# Fitting a nanobody to FliW

The target is the flagellar assembly factor FliW from Brevibacillus: MMYQQEKMGKLYIVEGMIGFSNLHEYQLVQENPEMPFLSLQSLEEQGISFWVVDPFLFFKDYEFDLPRSVREALEITEESQVVILSVMTIRGKDQITVNLKSPLVINVENRKATQFILQGDHYNLRQPLLLQKEKPVTK

The starting binder is a 113-residue nanobody (VHH): DVQLVESGGGLVQPGGSLRLSCAASESIARISPVAWYRQGPGEQRELVAVINFLGMTLYADSVKGRFTISRDNAKNMVYLLMSNLRPEDTAVYYCNRYRGSPWGQGTQVTVSS

Here is the predicted structure of the unmutated complex.
Amino acid sequence: MMYQQEKMGKLYIVEGMIGFSNLHEYQLVQENPEMPFLSLQSLEEQGISFWVVDPFLFFKDYEFDLPRSVREALEITEESQVVILSVMTIRGKDQITVNLKSPLVINVENRKATQFILQGDHYNLRQPLLLQKEKPVTK
Amino acid sequence: DVQLVESGGGLVQPGGSLRLSCAASESIARISPVAWYRQGPGEQRELVAVINFLGMTLYADSVKGRFTISRDNAKNMVYLLMSNLRPEDTAVYYCNRYRGSPWGQGTQVTVSS
Repeated sequence: MMYQQEKMGKLYIVEGMIGFSNLHEYQLVQENPEMPFLSLQSLEEQGISFWVVDPFLFFKDYEFDLPRSVREALEITEESQVVILSVMTIRGKDQITVNLKSPLVINVENRKATQFILQGDHYNLRQPLLLQKEKPVTK
Repeated sequence: DVQLVESGGGLVQPGGSLRLSCAASESIARISPVAWYRQGPGEQRELVAVINFLGMTLYADSVKGRFTISRDNAKNMVYLLMSNLRPEDTAVYYCNRYRGSPWGQGTQVTVSS
């Protein structure tokens, strides 16, 4: 019994993930508790899933404002608990990239989420990630 | 400004346990994660553990398997359960939210035989 999957709750992704707009119901699953990423699995179509990570664990300068449309769609207020996840592509131990341009925003309390595309050229669709060297920096 | 307040430190024997608490004086930031750091005598402050609102965690290698970070979302609290403590864990422990809340006063943990 080396690993146990843990369910991290269900999400309703309002307009679906990019490229999968007709799929709304997903489950977050921790397939490997020793790794800092989750599986976002469609509950509507077998075989559709995404690796996701909290980008703020690795990219300390990552920041953006939530557009009003996102805040309204997810019913986000000043008291809301919000999590950001980014799609991660794993090709091998040293070939990991993170989509920082299209964050998935989650209202933890009502479990609604939306993926949206940041404007401008500040953030990369395929930002390299080196897991063994990416740590939060303190002052 | 949201201020994070550390508590739960103390003097313990090697092999002992402590649970540290991190509480916001006001509403905590909506976008996490929250981290525990420590600073030993004459040392730089170092990351110990990180947790976000969903419970995703990251640990420094030096504490993996001995420390557990957890979060109570209803109480807006973050905890650090420290087990099997060693003298090298002696430090002032701080909690901080992502992107630089001001540092609190910290809570002293002293592990001494």

The site on FliW combines hydrophobic strand residues (Leu38, Val83, Ile84, Leu85) with helical Phe56 and Leu57, while loops supply polar Asp54, Glu63 and Gln81. The nanobody meets it with all three binding loops, CDR1, CDR2 and CDR3. Numbering runs sequentially along each chain, without an antibody scheme.

All structures and binding effects here are computed, not measured. A script chooses the substitutions, and each variant is built on and compared with the best design so far, the incumbent.

## The Phe56 helix and neighboring strands

The first variant carries p.Tyr98Ser in CDR3. The tyrosine lies against FliW Phe56 and Lys60 and hydrogen-bonds to the target backbone at Phe59, Lys60 and Tyr62. All told, the variant is predicted to bind more strongly, and it becomes the incumbent. Ser98 makes no stable contact, while binder Leu58 gains one with FliW Pro36. These contacts do not readily explain the improvement.

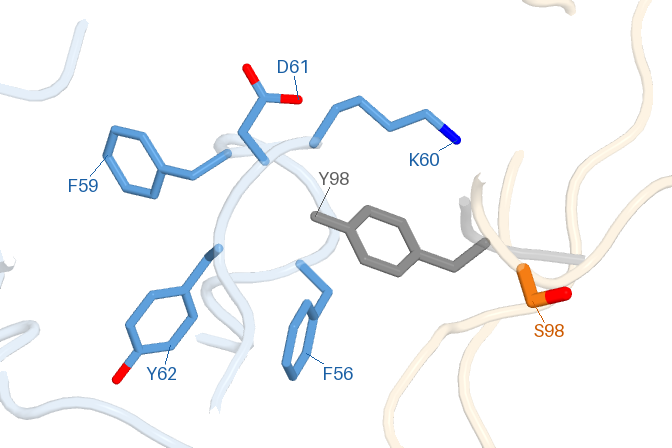
The p.Tyr98Ser substitution near FliW Phe56, Lys60 and Tyr62, with the old side chain gray, the new one orange and target residues blue. Only one of the repeated predictions is pictured each time, with dashes for its possible hydrogen bonds; some don't hold up in repeat predictions, and the text doesn't count them.

In CDR2, p.Leu54Met replaces a leucine that rests on FliW Val83. Upon this substitution, the complex is predicted to form much less readily, so leucine stays. No reliable binding geometry emerges. Both residues are hydrophobic, which suggests that this spot prefers a branched side chain to a longer, flexible one.

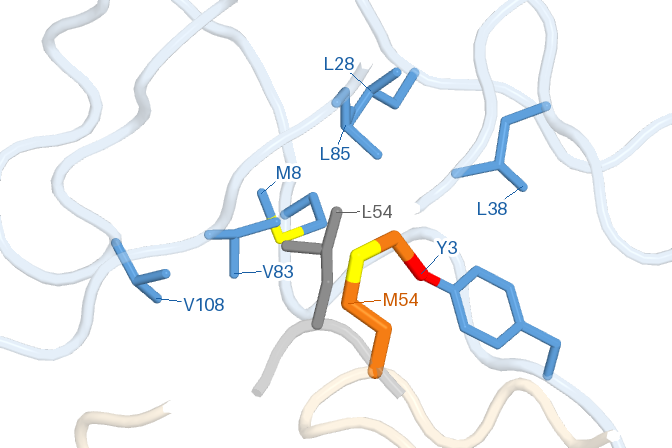
The p.Leu54Met substitution beside FliW Met8, Val83 and Val108.

Next come p.Pro33Lys, p.Phe53Leu and p.Gly100Lys together. The proline touches FliW Phe56 and Leu57, the phenylalanine touches FliW Gln81, and the glycine has no consistent partner. After these substitutions, the binder is expected to bind more loosely, and none is kept. In a shifted pose, Lys33 contacts FliW Phe56 and hydrogen-bonds to its backbone, Leu53 meets FliW Gln81 and Val83, and Lys100 forms a salt bridge with FliW Glu63. Replacing a rigid proline with a charge beside hydrophobic residues may outweigh these gains, though that effect is not isolated.

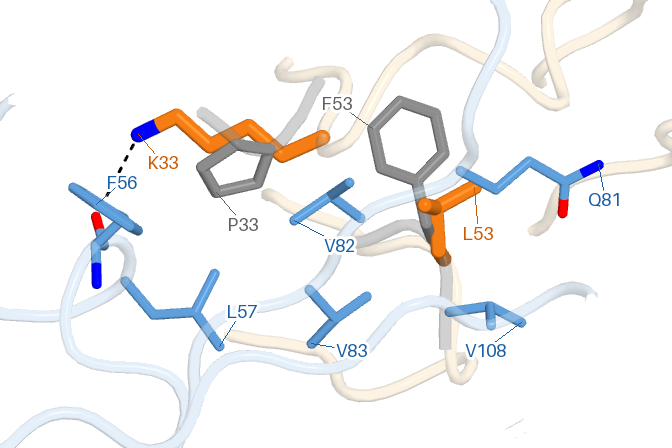
The p.Phe53Leu and p.Pro33Lys substitutions with FliW Phe56, Leu57, Gln81 and Val83.

## Around Asp54, Leu57 and Val83

Another variant combines p.Ile28Val, p.Asn52Gln and p.Leu58Tyr. Binder Ile28 has no regular contact, Asn52 hydrogen-bonds to FliW Asp54, and binder Leu58 lies against FliW Pro36, Leu57 and Phe58. Overall, the modelled binding is weaker, and the incumbent stands. The nanobody moves, bringing Val28 against FliW Arg71 and Ile76 through Glu78. Gln52 keeps the Asp54 bond and reaches FliW Phe56 and Ile84, but Tyr58 retains only FliW Leu57. The larger residues at 52 and 58 may push the binder out of its earlier fit.

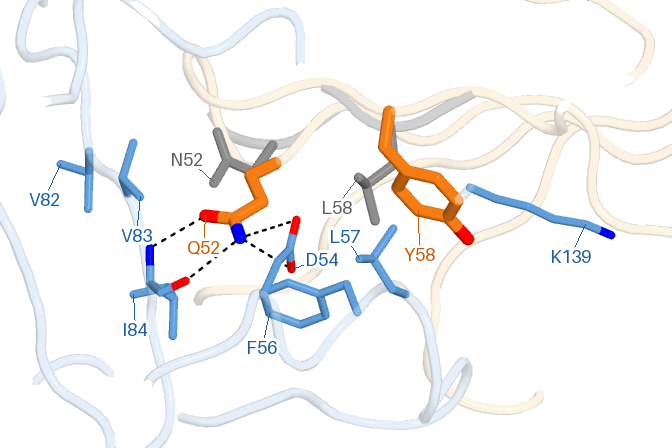
The p.Leu58Tyr and p.Asn52Gln substitutions near FliW Asp54, Leu57 and Ile84, with the old binder laid onto the new pose.

On its own, p.Phe53Ile removes the CDR2 ring that leans on FliW Gln81. With this change, the complex is predicted to form more readily, giving a new incumbent. Ile53 holds that contact and adds FliW Val83 and Val108. A compact, branched hydrocarbon probably fits these valines better than a flat ring.

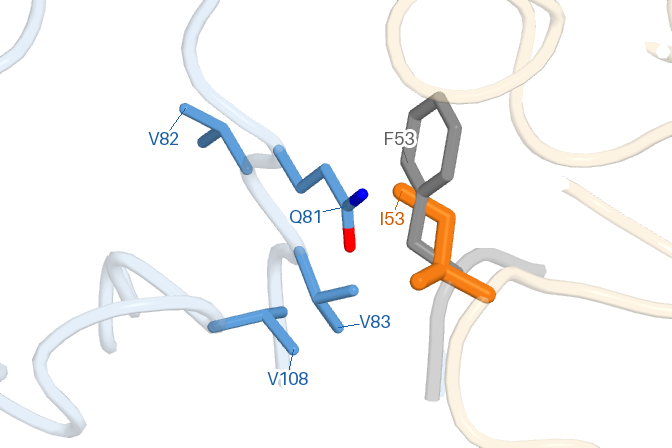
The p.Phe53Ile substitution beside FliW Gln81, Val83 and Val108.

Next door, p.Asn52Leu replaces the amide bonded to FliW Asp54 with a hydrocarbon of similar size. After this swap, the binder is expected to bind far more loosely, and Asn52 stays. The variant cannot be placed with confidence. Leucine's side chain cannot donate a hydrogen bond, so it may cover the target's carboxylate while leaving it unpartnered.

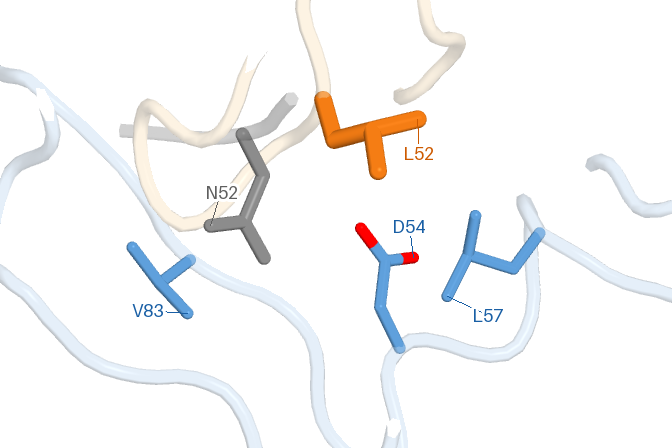
The p.Asn52Leu substitution near FliW Asp54, Leu57 and Val83.

With p.Val50Thr, a CDR2 residue touching FliW Leu57 trades a methyl for a hydroxyl. All told, predicted binding is about the same, and the incumbent keeps valine. Thr50 touches the same leucine, so the similar shape seems sufficient.

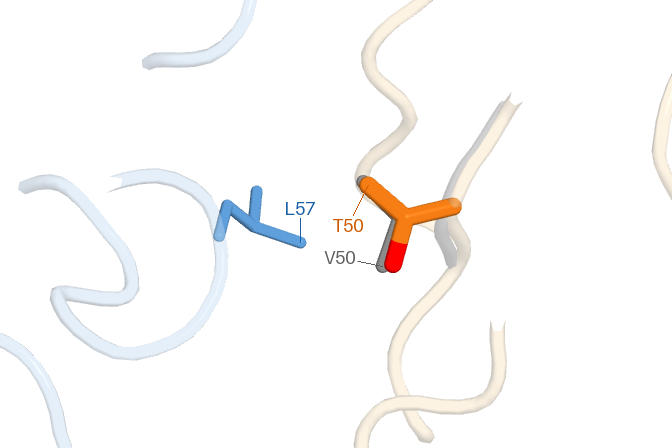
The p.Val50Thr substitution next to FliW Leu57.

## The Gln81 loop and adjoining hydrophobic surface

The next variant joins p.Arg30Asn and p.Ile31Trp in CDR1 with p.Arg99Lys in CDR3. Arg30 grazes FliW Glu78 through Ser80, and binder Ile31 now has no settled contact. Arg99 touches FliW Phe56, bonds to its Tyr62 backbone and forms a salt bridge with its Glu63. Upon these substitutions, the modelled complex forms more readily, and all three carry forward. The pose changes, with Asn30 touching FliW Gln81 and hydrogen-bonding to its Glu78 backbone. Neither Trp31 nor Lys99 has a steady partner. The shorter polar residue at 30 may suit this loop, but credit cannot be assigned.

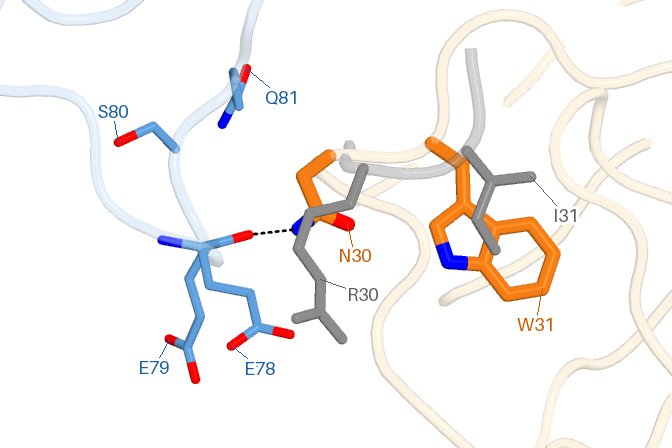
The p.Arg30Asn and p.Ile31Trp substitutions alongside FliW Glu78 through Gln81.

In CDR2, p.Ile53Thr alters the residue contacting FliW Gln81, Val83 and Val108. After this substitution, the binder is predicted to hold much more loosely, so Ile53 remains. Thr53 keeps the first two contacts but loses Val108, and as the binder shifts, its Asn30 lets go of FliW Glu78 and Gln81. Threonine is branched like isoleucine, but probably too small and polar for this patch.

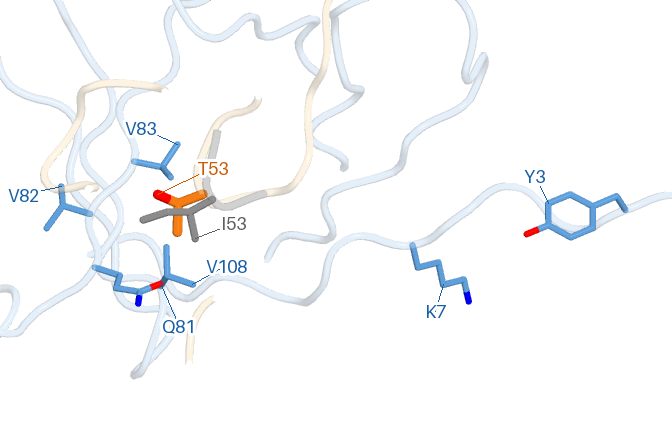
The p.Ile53Thr substitution with FliW Gln81, Val83 and Val108.

All three loops change with p.Ser32Ile, p.Leu54Ile and p.Ser101Gly. Ser32 brushes FliW Asp54, Val82 and Val83; Leu54 touches FliW Lys7 and Val83; Ser101 has no stable contact. Taken together, the substitutions strengthen predicted binding and enter the incumbent. In the adjusted pose, Ile32 meets FliW Phe56, Ile54 meets FliW Met8, Val83 and Val108, and Gly101 remains unengaged. Binder Trp31 gains FliW Phe56 and Leu66, while binder Ile53 gives up Val108. Broader hydrophobic contact plausibly explains the combined gain.

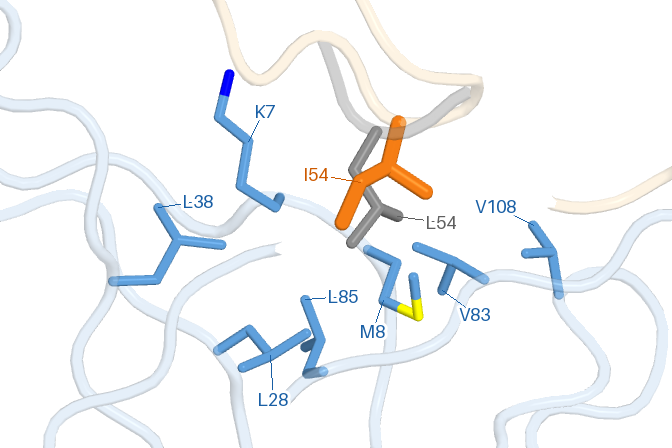
The p.Leu54Ile substitution among FliW Met8, Val83 and Val108.

Within CDR2, p.Asn52Tyr, p.Ile54Arg and p.Gly55Lys arrive together. The asparagine bonds to FliW Asp54, the isoleucine covers FliW Met8, Val83 and Val108, and the glycine skims FliW Lys7. With these changes, the complex is expected to form far less readily, and all are discarded. No dependable pose is found. Possible causes include the lost amide, a charge on the hydrophobic patch and repulsion from FliW Lys7.

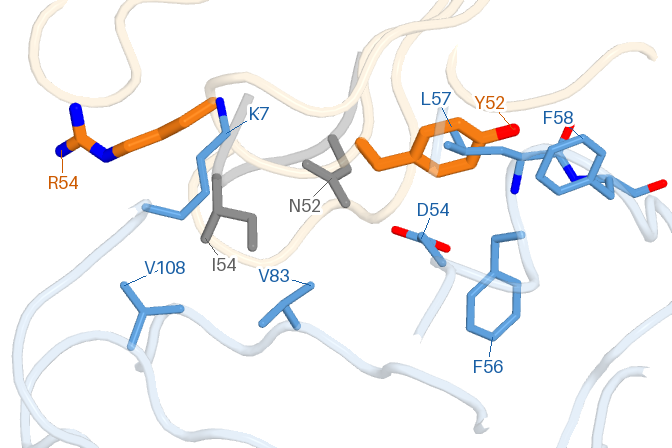
The p.Ile54Arg and p.Asn52Tyr substitutions, laid onto the earlier design's pose, near FliW Asp54, Val83 and Val108.

The pair p.Asn30Ser and p.Val50Ala shortens two side chains. Asn30 currently bonds to the backbone of FliW Ser80, and Val50 touches FliW Leu57. After both substitutions, the binder is predicted to bind tighter and becomes the incumbent. Ser30 contacts FliW Gln81 and bonds to its Val82 backbone, while Ala50 only grazes FliW Leu57. New hydrogen bonds also link the binder's Trp31 backbone to that of FliW Val82, and binder Ser98 to the FliW Phe56 backbone. Some other contacts disappear, but the smaller residues may let the loops settle more favorably.

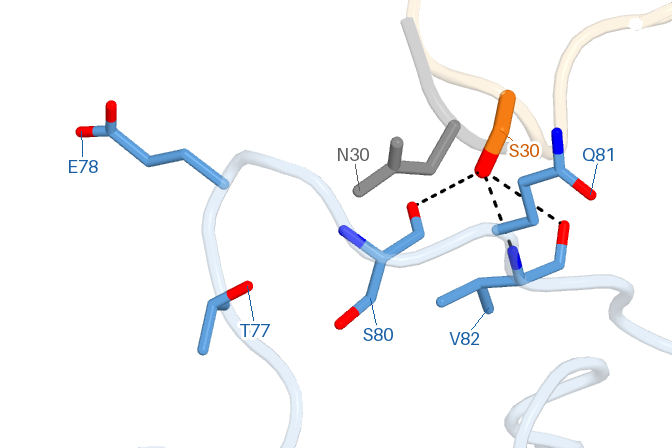
The p.Asn30Ser substitution beside FliW Ser80, Gln81 and Val82.

## The helix and its flanks

Next are p.Trp31Tyr, p.Ser98Asn and p.Lys99Pro. Besides its backbone bond, Trp31 lies against FliW Phe56, Val82 and Ile84. Ser98 bonds to the FliW Phe56 backbone, and Lys99 touches FliW Lys60 and pairs with its Glu63. All told, this variant is computed to bind more weakly and is set aside. Tyr31 keeps the hydrophobic contacts without the backbone bond, Asn98 has no lasting partner, and Pro99 merely brushes FliW Lys60. The lost hydrogen bonds and salt bridge could each contribute.

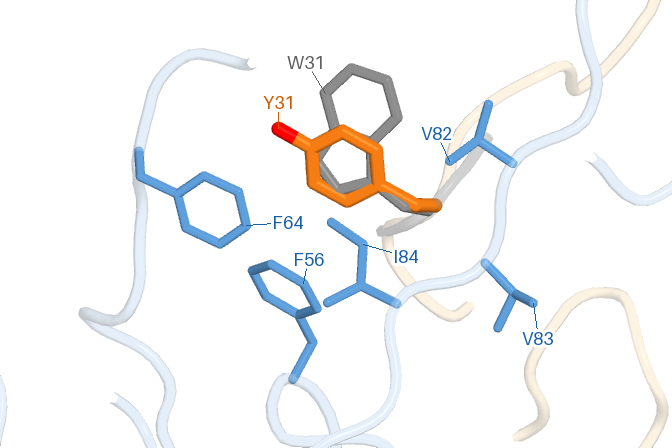
The p.Trp31Tyr substitution near FliW Phe56, Val82 and Ile84.

In CDR2, p.Leu58Pro replaces a side chain resting on FliW Leu57 and Phe58. Upon this substitution, the complex is predicted to form much less readily, and Leu58 stays. The binding geometry is uncertain. Proline has less reach and no backbone NH, so it may both lose contact and distort the binder locally.

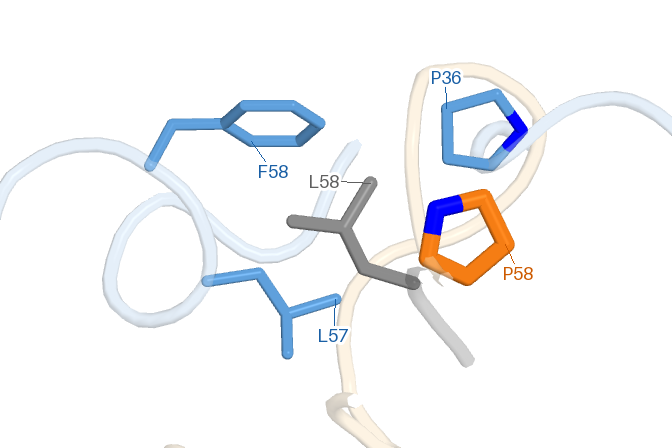
The p.Leu58Pro substitution, laid onto the earlier design's pose, beside FliW Pro36, Leu57 and Phe58.

Nearby, p.Met56Phe changes a residue nestled among FliW Leu38, Val53, Asp54 and Leu85. Afterward, the binder is expected to bind far more loosely, so methionine is retained. There is no trustworthy pose to inspect, but a rigid ring may not fit where a slender, flexible chain does.

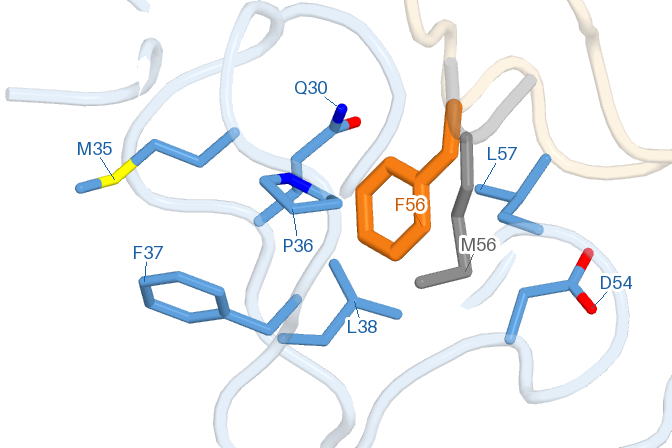
The p.Met56Phe substitution near FliW Phe37, Leu38 and Asp54.

In CDR3, p.Lys99Arg restores the starting residue in place of the lysine contacting FliW Lys60 and Glu63. On balance, modelled binding is about the same, and Lys99 stays. Arginine keeps the Glu63 salt bridge and bonds to the FliW Tyr62 backbone, suggesting that either positive side chain serves.

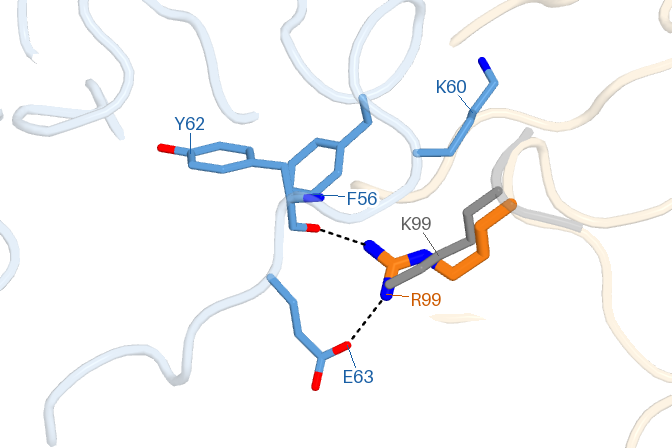
The p.Lys99Arg substitution with FliW Lys60, Tyr62 and Glu63.

The substitution p.Tyr59Phe removes a hydroxyl from a CDR2 residue with no regular target contact. With it, the complex is predicted to form about as readily, leaving the incumbent unchanged. Binder Met56 picks up FliW Phe37, but the new phenylalanine is also unengaged, which probably explains the indifference.

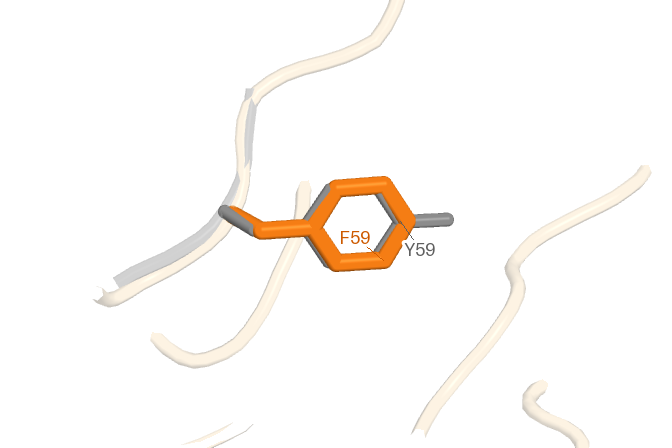
The p.Tyr59Phe substitution, with no target residue close enough to draw.

Another combination brings p.Ser30Gly, p.Ile51Leu and p.Ser98Gly. The serines bond to the backbones of FliW Val82 and Phe56, respectively, and the isoleucine lightly touches FliW Leu57. After these substitutions, predicted binding is much looser, and none is kept. No clear pose emerges. Glycine removes the hydroxyls and adds loop flexibility, though reshaping position 51 could matter too.

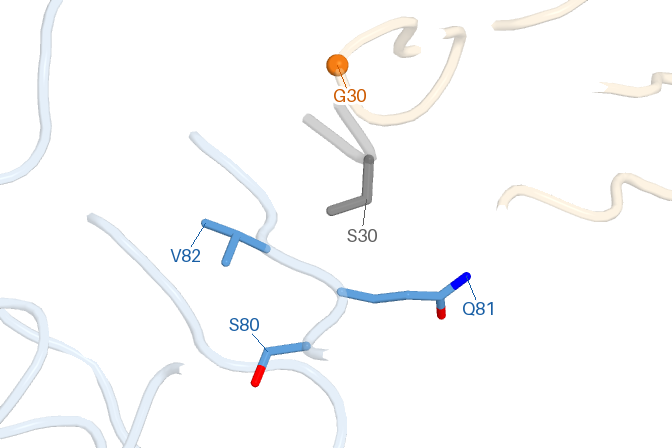
The p.Ser30Gly substitution beside FliW Ser80, Gln81 and Val82.

## What FliW wants from a binder

The best design is the incumbent established by p.Asn30Ser and p.Val50Ala. Its interface is modelled confidently, and it is predicted to bind far better than the start.

Its sequence is: DVQLVESGGGLVQPGGSLRLSCAASESIASWIPVAWYRQGPGEQRELVAAINIIGMTLYADSVKGRFTISRDNAKNMVYLLMSNLRPEDTAVYYCNRSKGGPWGQGTQVTVSS

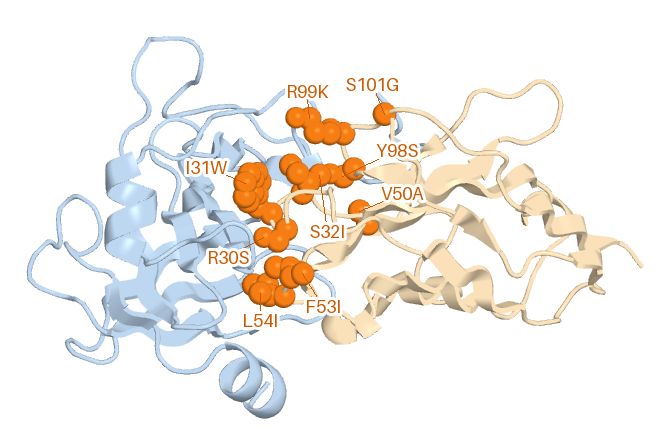
The final complex, with FliW pale blue, the binder pale orange and side chains that differ from the start as orange spheres.

The predictions favor a hydrophobic CDR2 built around polar Asn52, which hydrogen-bonds to FliW Asp54. Branched hydrocarbons suit binder positions 53 and 54, near FliW Gln81, Val83 and Met8. Flexible Met56 fits against FliW Leu38 and Leu85, and Leu58 covers FliW Leu57 and Phe58.

Around that center, the favored design sets Trp31 and Pro33 against FliW Phe56, uses small Ser30 and Ser98 to bond to the target backbone, and offers FliW Glu63 a lysine at 99, where arginine does about as well. The CDR1 preferences are less certain because they come from combined substitutions. Binder positions 50 and 59 tolerate conservative changes.

The predictions argue most clearly against leucine at binder position 52, threonine at 53, methionine at 54, phenylalanine at 56 and proline at 58. Hydrophobicity alone appears insufficient: the favored side chains match the local shape and keep FliW Asp54 paired with a hydrogen-bond donor.